Nanobody variants against death-associated inhibitor of apoptosis 1-like

The target is death-associated inhibitor of apoptosis 1-like, from Aphidinae.

Target sequence: MGSFAMNILQCTVGCRSLVLLVHENSDPEYPQYTSFLSRLKTFDSHPARSCQDKYSLAASGFTYTGTEDLVQCHYCGLLLGQWEENDEVWQQHALHNPKCVFVLLYKGMEFIENVKNEFNLKRSDNRGI

Starting nanobody, numbered sequentially along the chain: EVQLLESGGGEVQPGGSLRLSCAASGFTFSSYSMHWYRQAPGKQREWVSTITASGRTYYASSVKGRFTISRDNAKNTLYLQMSSLRAEDTAVYYCAKSITASDRYFLPAYWGQGTLVTVKP

The two are predicted to dock like this:
């Protein structure tokens, strides 16, 4: 097999991996919450003293579960709670499920990789060099 | 490898009770959050309840006050005590394990085969 054929095959495999990820996850787990407004309405009972505002949470794909500060991504099903003051919503979503197609479509692969790299750099610094 | 085996499903009258069990193996059970999900015919899979490694519990509003999740770490077993059952509780119930050991985020990644609960009209 020639060098040209190997390069084409490698490119096809890489593109196929992304296509398979989107294809296998082409529908949200909870399609009734596809719209921002449908997600935002779930936050009517969200605690007023929550660190993250309901607009940021809904925009990032989350619905409110109705209990404490626990939210669920309408697309990938990630459940995320015990939010801290410094948590950035999109960053937490990407960090805890970097394979979420909603995050991929709205923020892109570079955002997801930057979040992963930033977390890894923090861990290296915390280990003392 | 990770194995989750649900049991305890069956037919019950409205207002009745059932206790589901999920036998877990292939991982350190006590370190992971565990979940119950359910799927009615023709519907999407719905989150029901979660219990964390530390024992904290969460319930969907549709089951809160009627269902109780618990775990026995010595027996590697997850439970769902269901009471005041209604027709809309009819579903296949799935046990699920989170992909990582965390008390704040839960991404179910390993699933059992399910156990059918039928609440007869």
């Amino acid at each position: 097999m020639g060098s040209f054929a190997m390069n084409i095959l490698q490119c096809t495999v890489g593109c196929r991996s992304l296509v398979l990820l989107v294809h296998e996850n082409s529908d949200p787990e909870y399609p009734q919450y596809t719209s921002f407004l449908s997600r935002l309405k779930t936050f009517d009972s969200h605690p007023a003293r929550s660190c993250q505002d309901k607009y940021s949470l809904a925009a990032s794909g989350f619905t409110y579960t109705g209990t404490e500060d626990l939210v669920q991504c309408h697309y990938c099903g990630l459940l995320l709670g015990q939010w801290e003051e410094n948590d950035e919503v999109w960053q937490q979503h990407a960090l805890h499920n970097p394979k979420c197609v909603f995050v991929l479509l709205y923020k892109g692969m570079e955002f997801i990789e930057n979040v992963k790299n930033e977390f890894n750099l923090k861990r290296s610094d915390n280990r003392g060099i | 490898e990770v194995q989750l085996l649900e049991s305890g499903g069956g037919e019950v009258q409205p207002g009745g009770s059932l206790r589901l069990s999920c036998a877990a193996s292939g991982f350190t059970f006590s370190s992971y959050s565990m979940h119950w999900y359910r799927q009615a015919p023709g519907k999407q899979r719905e989150w029901v309840s979660t219990i964390t490694a530390s024992g904290r519990t969460y319930y969907a509003s549709s089951v809160k006050g009627r269902f109780t999740i618990s775990r026995d770490n010595a027996k590697n077993t997850l439970y769902l005590q269901m009471s005041s059952l209604r027709a809309e509780d009819t579903a296949v119930y799935y046990c699920a394990k989170s992909i990582t050991a965390s008390d704040r985020y839960f991404l179910p990644a390993y699933w059992g085969q399910g156990t059918l609960v039928t609440v007869k009209p």

All structures and binding changes here come from a model's predictions, not from measurement.

Round 1 introduces P108I into the binder's CDR3 loop, and predicted affinity improves. P108 only grazes target G77, and the isoleucine makes no lasting contact with the target, so the contacts do not explain the gain. Removing proline's backbone constraint may let the loop settle more easily. This variant becomes the template, the best design so far, on which further mutations are made.

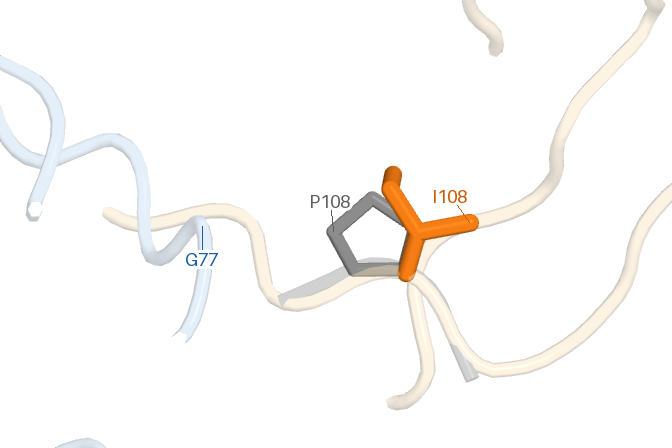
Binder mutation P108I near target G77, with the old side chain in gray, the new one in orange and the target in blue. In every panel, a dashed line is a polar contact in that particular model; only those that persist from model to model count as bonds in the text.

Under I99L+A109D, in round 2, modelled binding is better. Neither CDR3 position holds a contact with the target before or after. Elsewhere, binder R104 gains a hydrogen bond to target Q92, while binder Q44 and F106 lose their packing against target Y30 and L70, respectively. The benefit is probably indirect and cannot be assigned to either mutation. Both join the template.

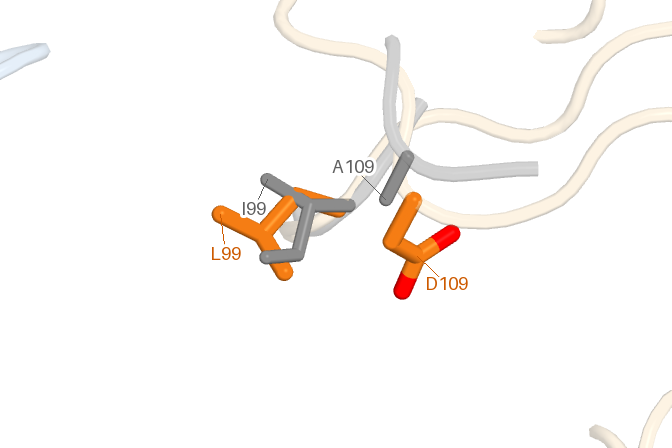
Binder mutations I99L+A109D, with no target residue close enough to draw.

In the round 3 simulations, the R104T+Y105L variant is predicted to bind far less favorably than the template. In the template, binder R104 lies against target L80, hydrogen-bonds to G81 and Q92, and forms a salt bridge with D87, while binder Y105 rests on target L78 and H96. The model cannot place the variant reliably, so its contacts are unknown. Threonine lacks arginine's reach and charge, and leucine lacks tyrosine's ring; either loss could matter. The pair is dropped.

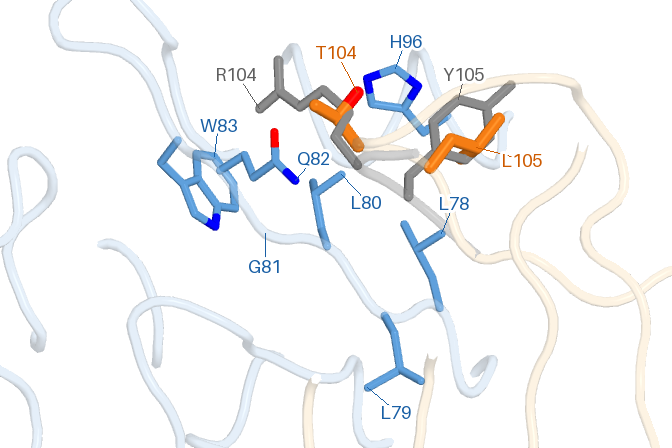
Binder mutations R104T+Y105L beside target L78 through W83 and H96.

By the model's reckoning, round 4's R56N+F106R is a far weaker binder than the template, which stays as it is. Binder R56, in CDR2, normally pairs with target E68, and binder F106 meets target L79 through both packing and a backbone hydrogen bond. Again no dependable complex emerges. Placing a charge against a leucine is a plausible cost, but this round cannot separate it from the removal of charge at position 56.

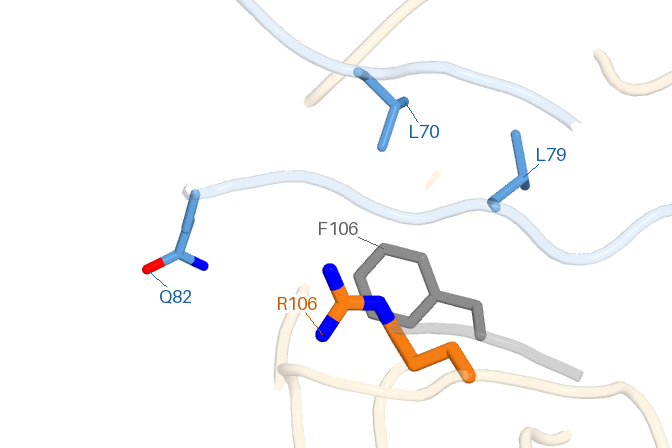
Binder mutation F106R, laid onto the template's pose, with target L70, L79 and Q82.

Round 5 assesses Y105V+L107Y, and the binder is predicted to underperform the template. Binder V105 keeps target H96 but trades L78 for L80, while binder Y107 covers target L78 and N97 as leucine does. Binder Q44 picks up contacts with target Y30 and Q32, and binder F106 returns to target L70, without making up the difference. Valine may be too small to replace the ring, or tyrosine may fit less well at 107. Neither is kept.

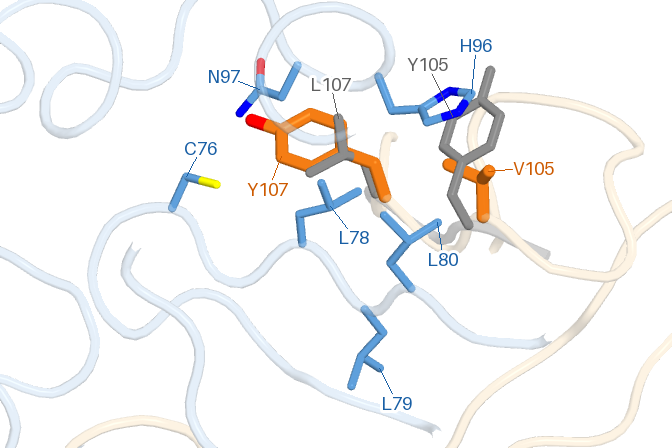
Binder mutations Y105V+L107Y among target L78, L80, H96 and N97.

Introduced in round 6, R56T+F106L severely compromises predicted affinity and is set aside. Binder T56 loses the salt bridge to target E68, whereas binder L106 keeps both the backbone bond and the packing with target L79. Nearby, binder D103 loses its hydrogen bond to target Q82, and binder Y105 comes off target L78. This suggests a poorer seating of CDR3, with either mutation possibly responsible.

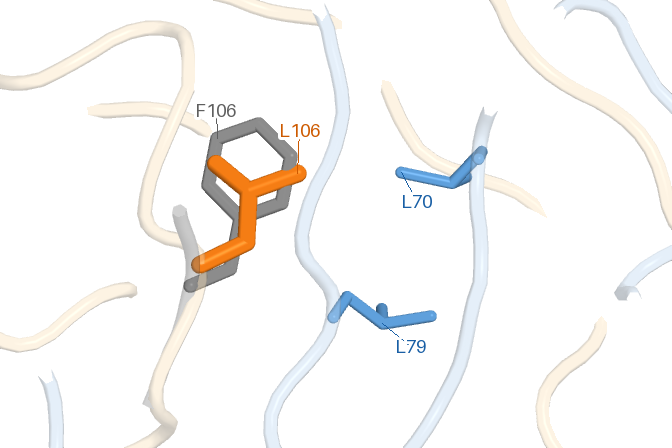
Binder mutation F106L with target L70 and L79.

With Y105Q alone, in round 7, computed binding is worse. Glutamine still reaches target H96 but no longer L78, and renewed contacts from binder Q44 to target Y30 and Q32 do not compensate. The likely reading is that a broad aromatic ring spans target L78 and H96 better than a flexible polar side chain, and valine's loss of L78 in round 5 agrees. The template keeps Y105.

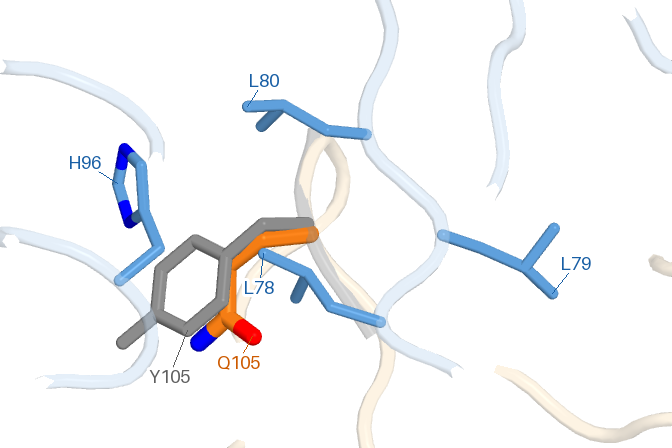
Binder mutation Y105Q with target L78, L79, L80 and H96.

Simulated with the target in round 8, the T52S+A101G variant is predicted to bind more favorably than the template. Neither position, in CDR2 and CDR3 respectively, engages the target steadily in either form. Binder framework residue S61 now meets target G66, and binder Y58 leaves target T67. The smaller residues may permit a minor shift in how the nanobody sits, though the contacts give no clear cause. Both mutations are carried forward.

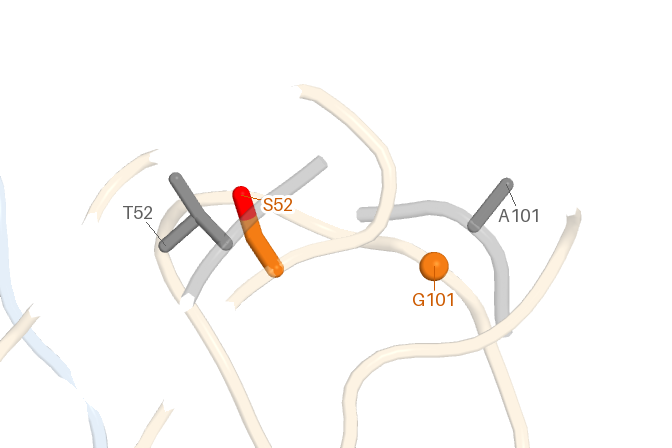
Binder mutations T52S+A101G, with no target residue near enough to show.

The model rates round 9's S52T+L99E as about as good a binder as the template, which is retained. Both positions remain without stable target contacts, which may be why even a new charge is tolerated. Restoring threonine at no evident cost hints that A101G matters more in round 8, but the accompanying L99E leaves that unsettled.

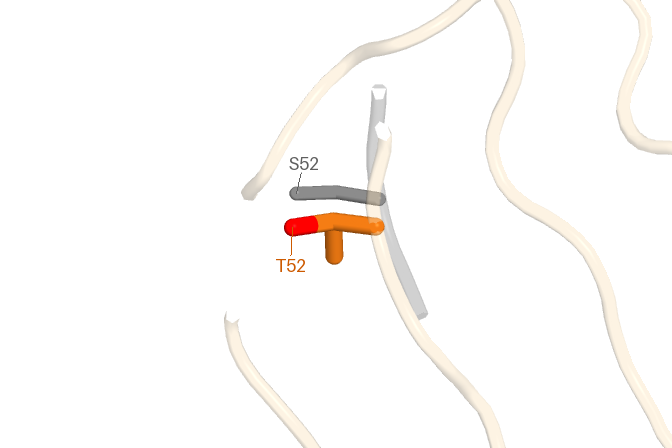
Binder mutation S52T, with no target residue within drawing range.

Assessed in round 10, T50V+R56L is expected to perform like the template and is not adopted. Binder position 50 gives up a marginal contact with target L79. Binder L56 loses the salt bridge to target E68 and only brushes Q82, against which the arginine packs, and binder D103 loses its bond to that same glutamine. These polar contacts therefore look dispensable here. By inference, F106 is the likelier source of the losses in rounds 4 and 6, although no variant changes it alone.

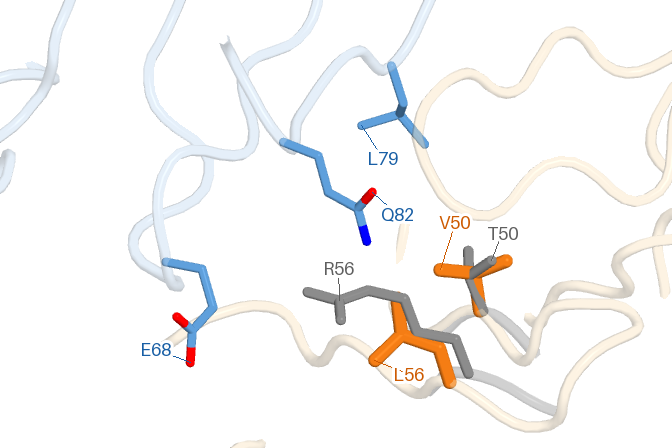
Binder mutations T50V+R56L with target E68, L79 and Q82.

Round 11 brings D103P+R104Y into the binder, and modelled affinity falls sharply. Binder P103 loses the backbone hydrogen bond to target Q82 and scarcely meets it. Binder Y104 retains the backbone pairing with target G81 and the packing against Q82, but loses the additional bond to G81, the salt bridge to D87 and the bond to Q92. Losing that charged network is a likely cause, though proline could also distort the loop. The template is unchanged.

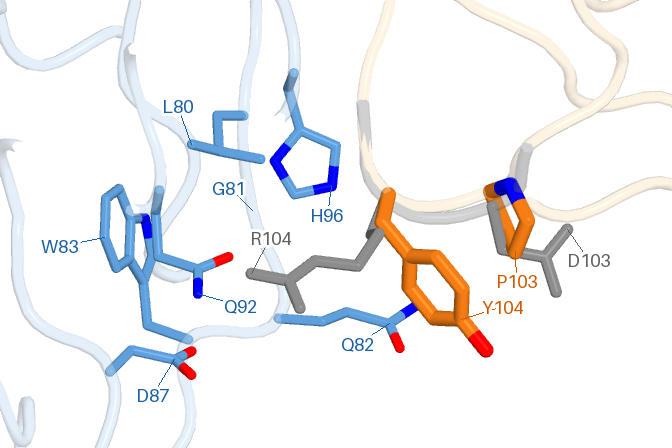
Binder mutations D103P+R104Y facing target G81, Q82, D87 and Q92.

Under Y58L+D103N, in round 12, predicted binding is essentially unaffected. Binder Y58 lies against target E68 and L70, whereas leucine only skims these and T67. Binder N103 exchanges the backbone bond to target Q82 for a glancing contact. Neither original side chain appears essential, which points toward R104Y in round 11 without clearing the proline. The pair is not carried forward.

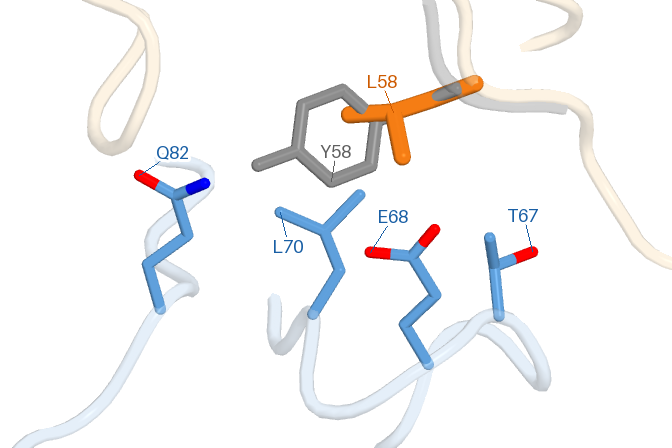
Binder mutation Y58L with target T67, E68, L70 and Q82.

In simulations for round 13, the R56K variant is computed to bind about as favorably as the template. Lysine preserves the salt bridge to target E68, while the packing against target Q82 and binder D103's bond to it disappear. Together with round 10, this suggests that position 56 is permissive. R56 stays.

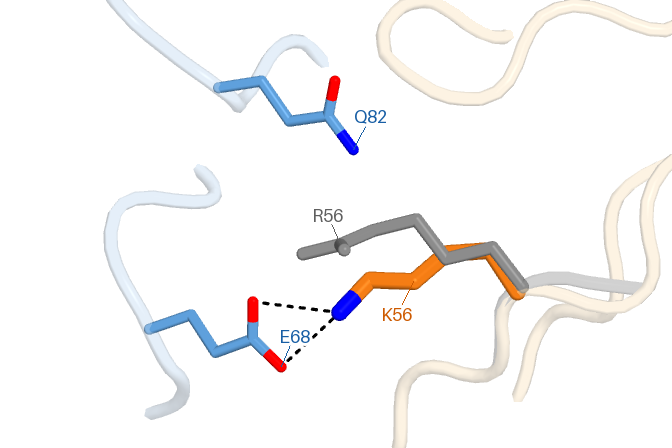
Binder mutation R56K with target E68 and Q82.

By the model's estimate, round 14's Y105R+L107F is a much weaker binder than the template and is discarded. In the template, binder Y105 and L107 share target L78 and extend to H96 and N97, respectively. The variant has no trustworthy placement from which to read contacts. A charge may be unwelcome beside target L78, or the larger ring may crowd binder position 107.

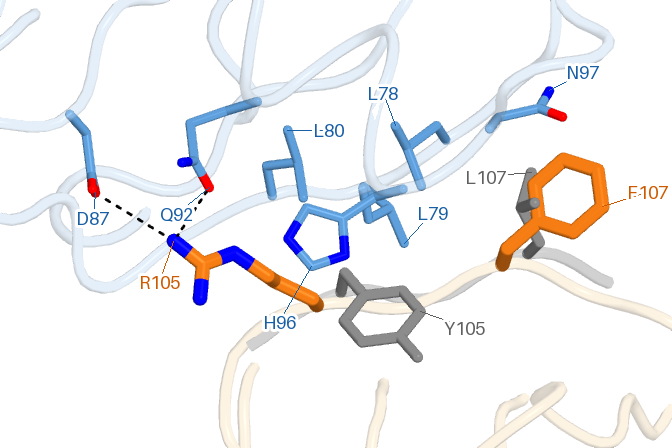
Binder mutations Y105R+L107F with target residues including L78, L80, H96 and N97.

Round 15 assesses R104K, and the binder is predicted to perform like the template. Lysine keeps the backbone pairing with target G81, the salt bridge to D87, the bond to Q92 and the packing against Q82. It gives up the additional bond to target G81 and adds contact with L80. Set against the threonine and tyrosine variants, this suggests that a long, positive side chain is what counts. The template retains R104.

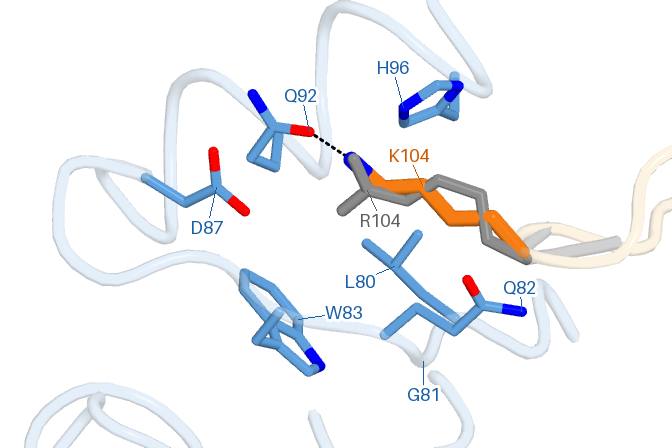
Binder mutation R104K with target L80, G81, Q82, D87 and Q92.

The best design overall is the round 8 template, carrying T52S+I99L+A101G+P108I+A109D, and it is predicted to bind far better than the starting nanobody.

Final sequence: EVQLLESGGGEVQPGGSLRLSCAASGFTFSSYSMHWYRQAPGKQREWVSTISASGRTYYASSVKGRFTISRDNAKNTLYLQMSSLRAEDTAVYYCAKSLTGSDRYFLIDYWGQGTLVTVKP

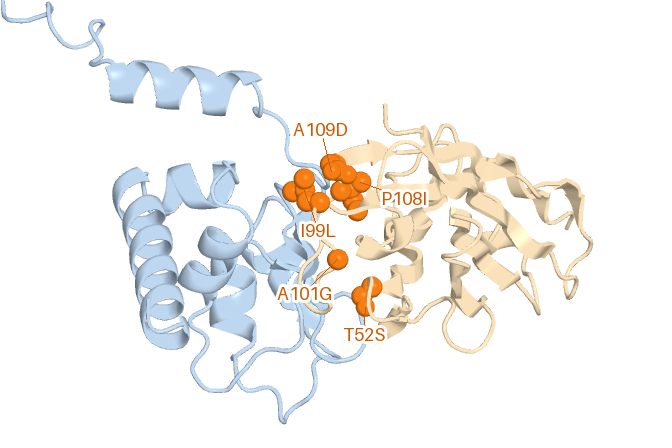
The whole final complex, with the target in pale blue, the binder in pale orange and side chains that differ from the start as orange spheres.

The predictions favor a binder whose CDR3 residues 104 to 107 run along target L78 to Q82, with backbone bonds to L79 and G81. Binder position 104 is best served by arginine or lysine reaching target D87 and Q92, and position 105 by tyrosine across target L78 and H96. Binder F106 on target L79 and binder L107 on target L78 and N97 are worth keeping, though the evidence for each comes from paired mutations. Binder framework residue W47 covers target T65, T67, L70 and L79, but its importance is untested.

Binder positions 56, 58 and 103 touch the target yet accept some substitutions, and all the predicted gains come from loop positions with little or no direct contact. The predictions therefore favor varying the residues around the central CDR3 stretch while preserving the stretch itself. They argue against removing the positive charge at 104 or the ring at 105 and, less directly, against arginine or leucine at 106, an aromatic residue at 107 and proline at 103.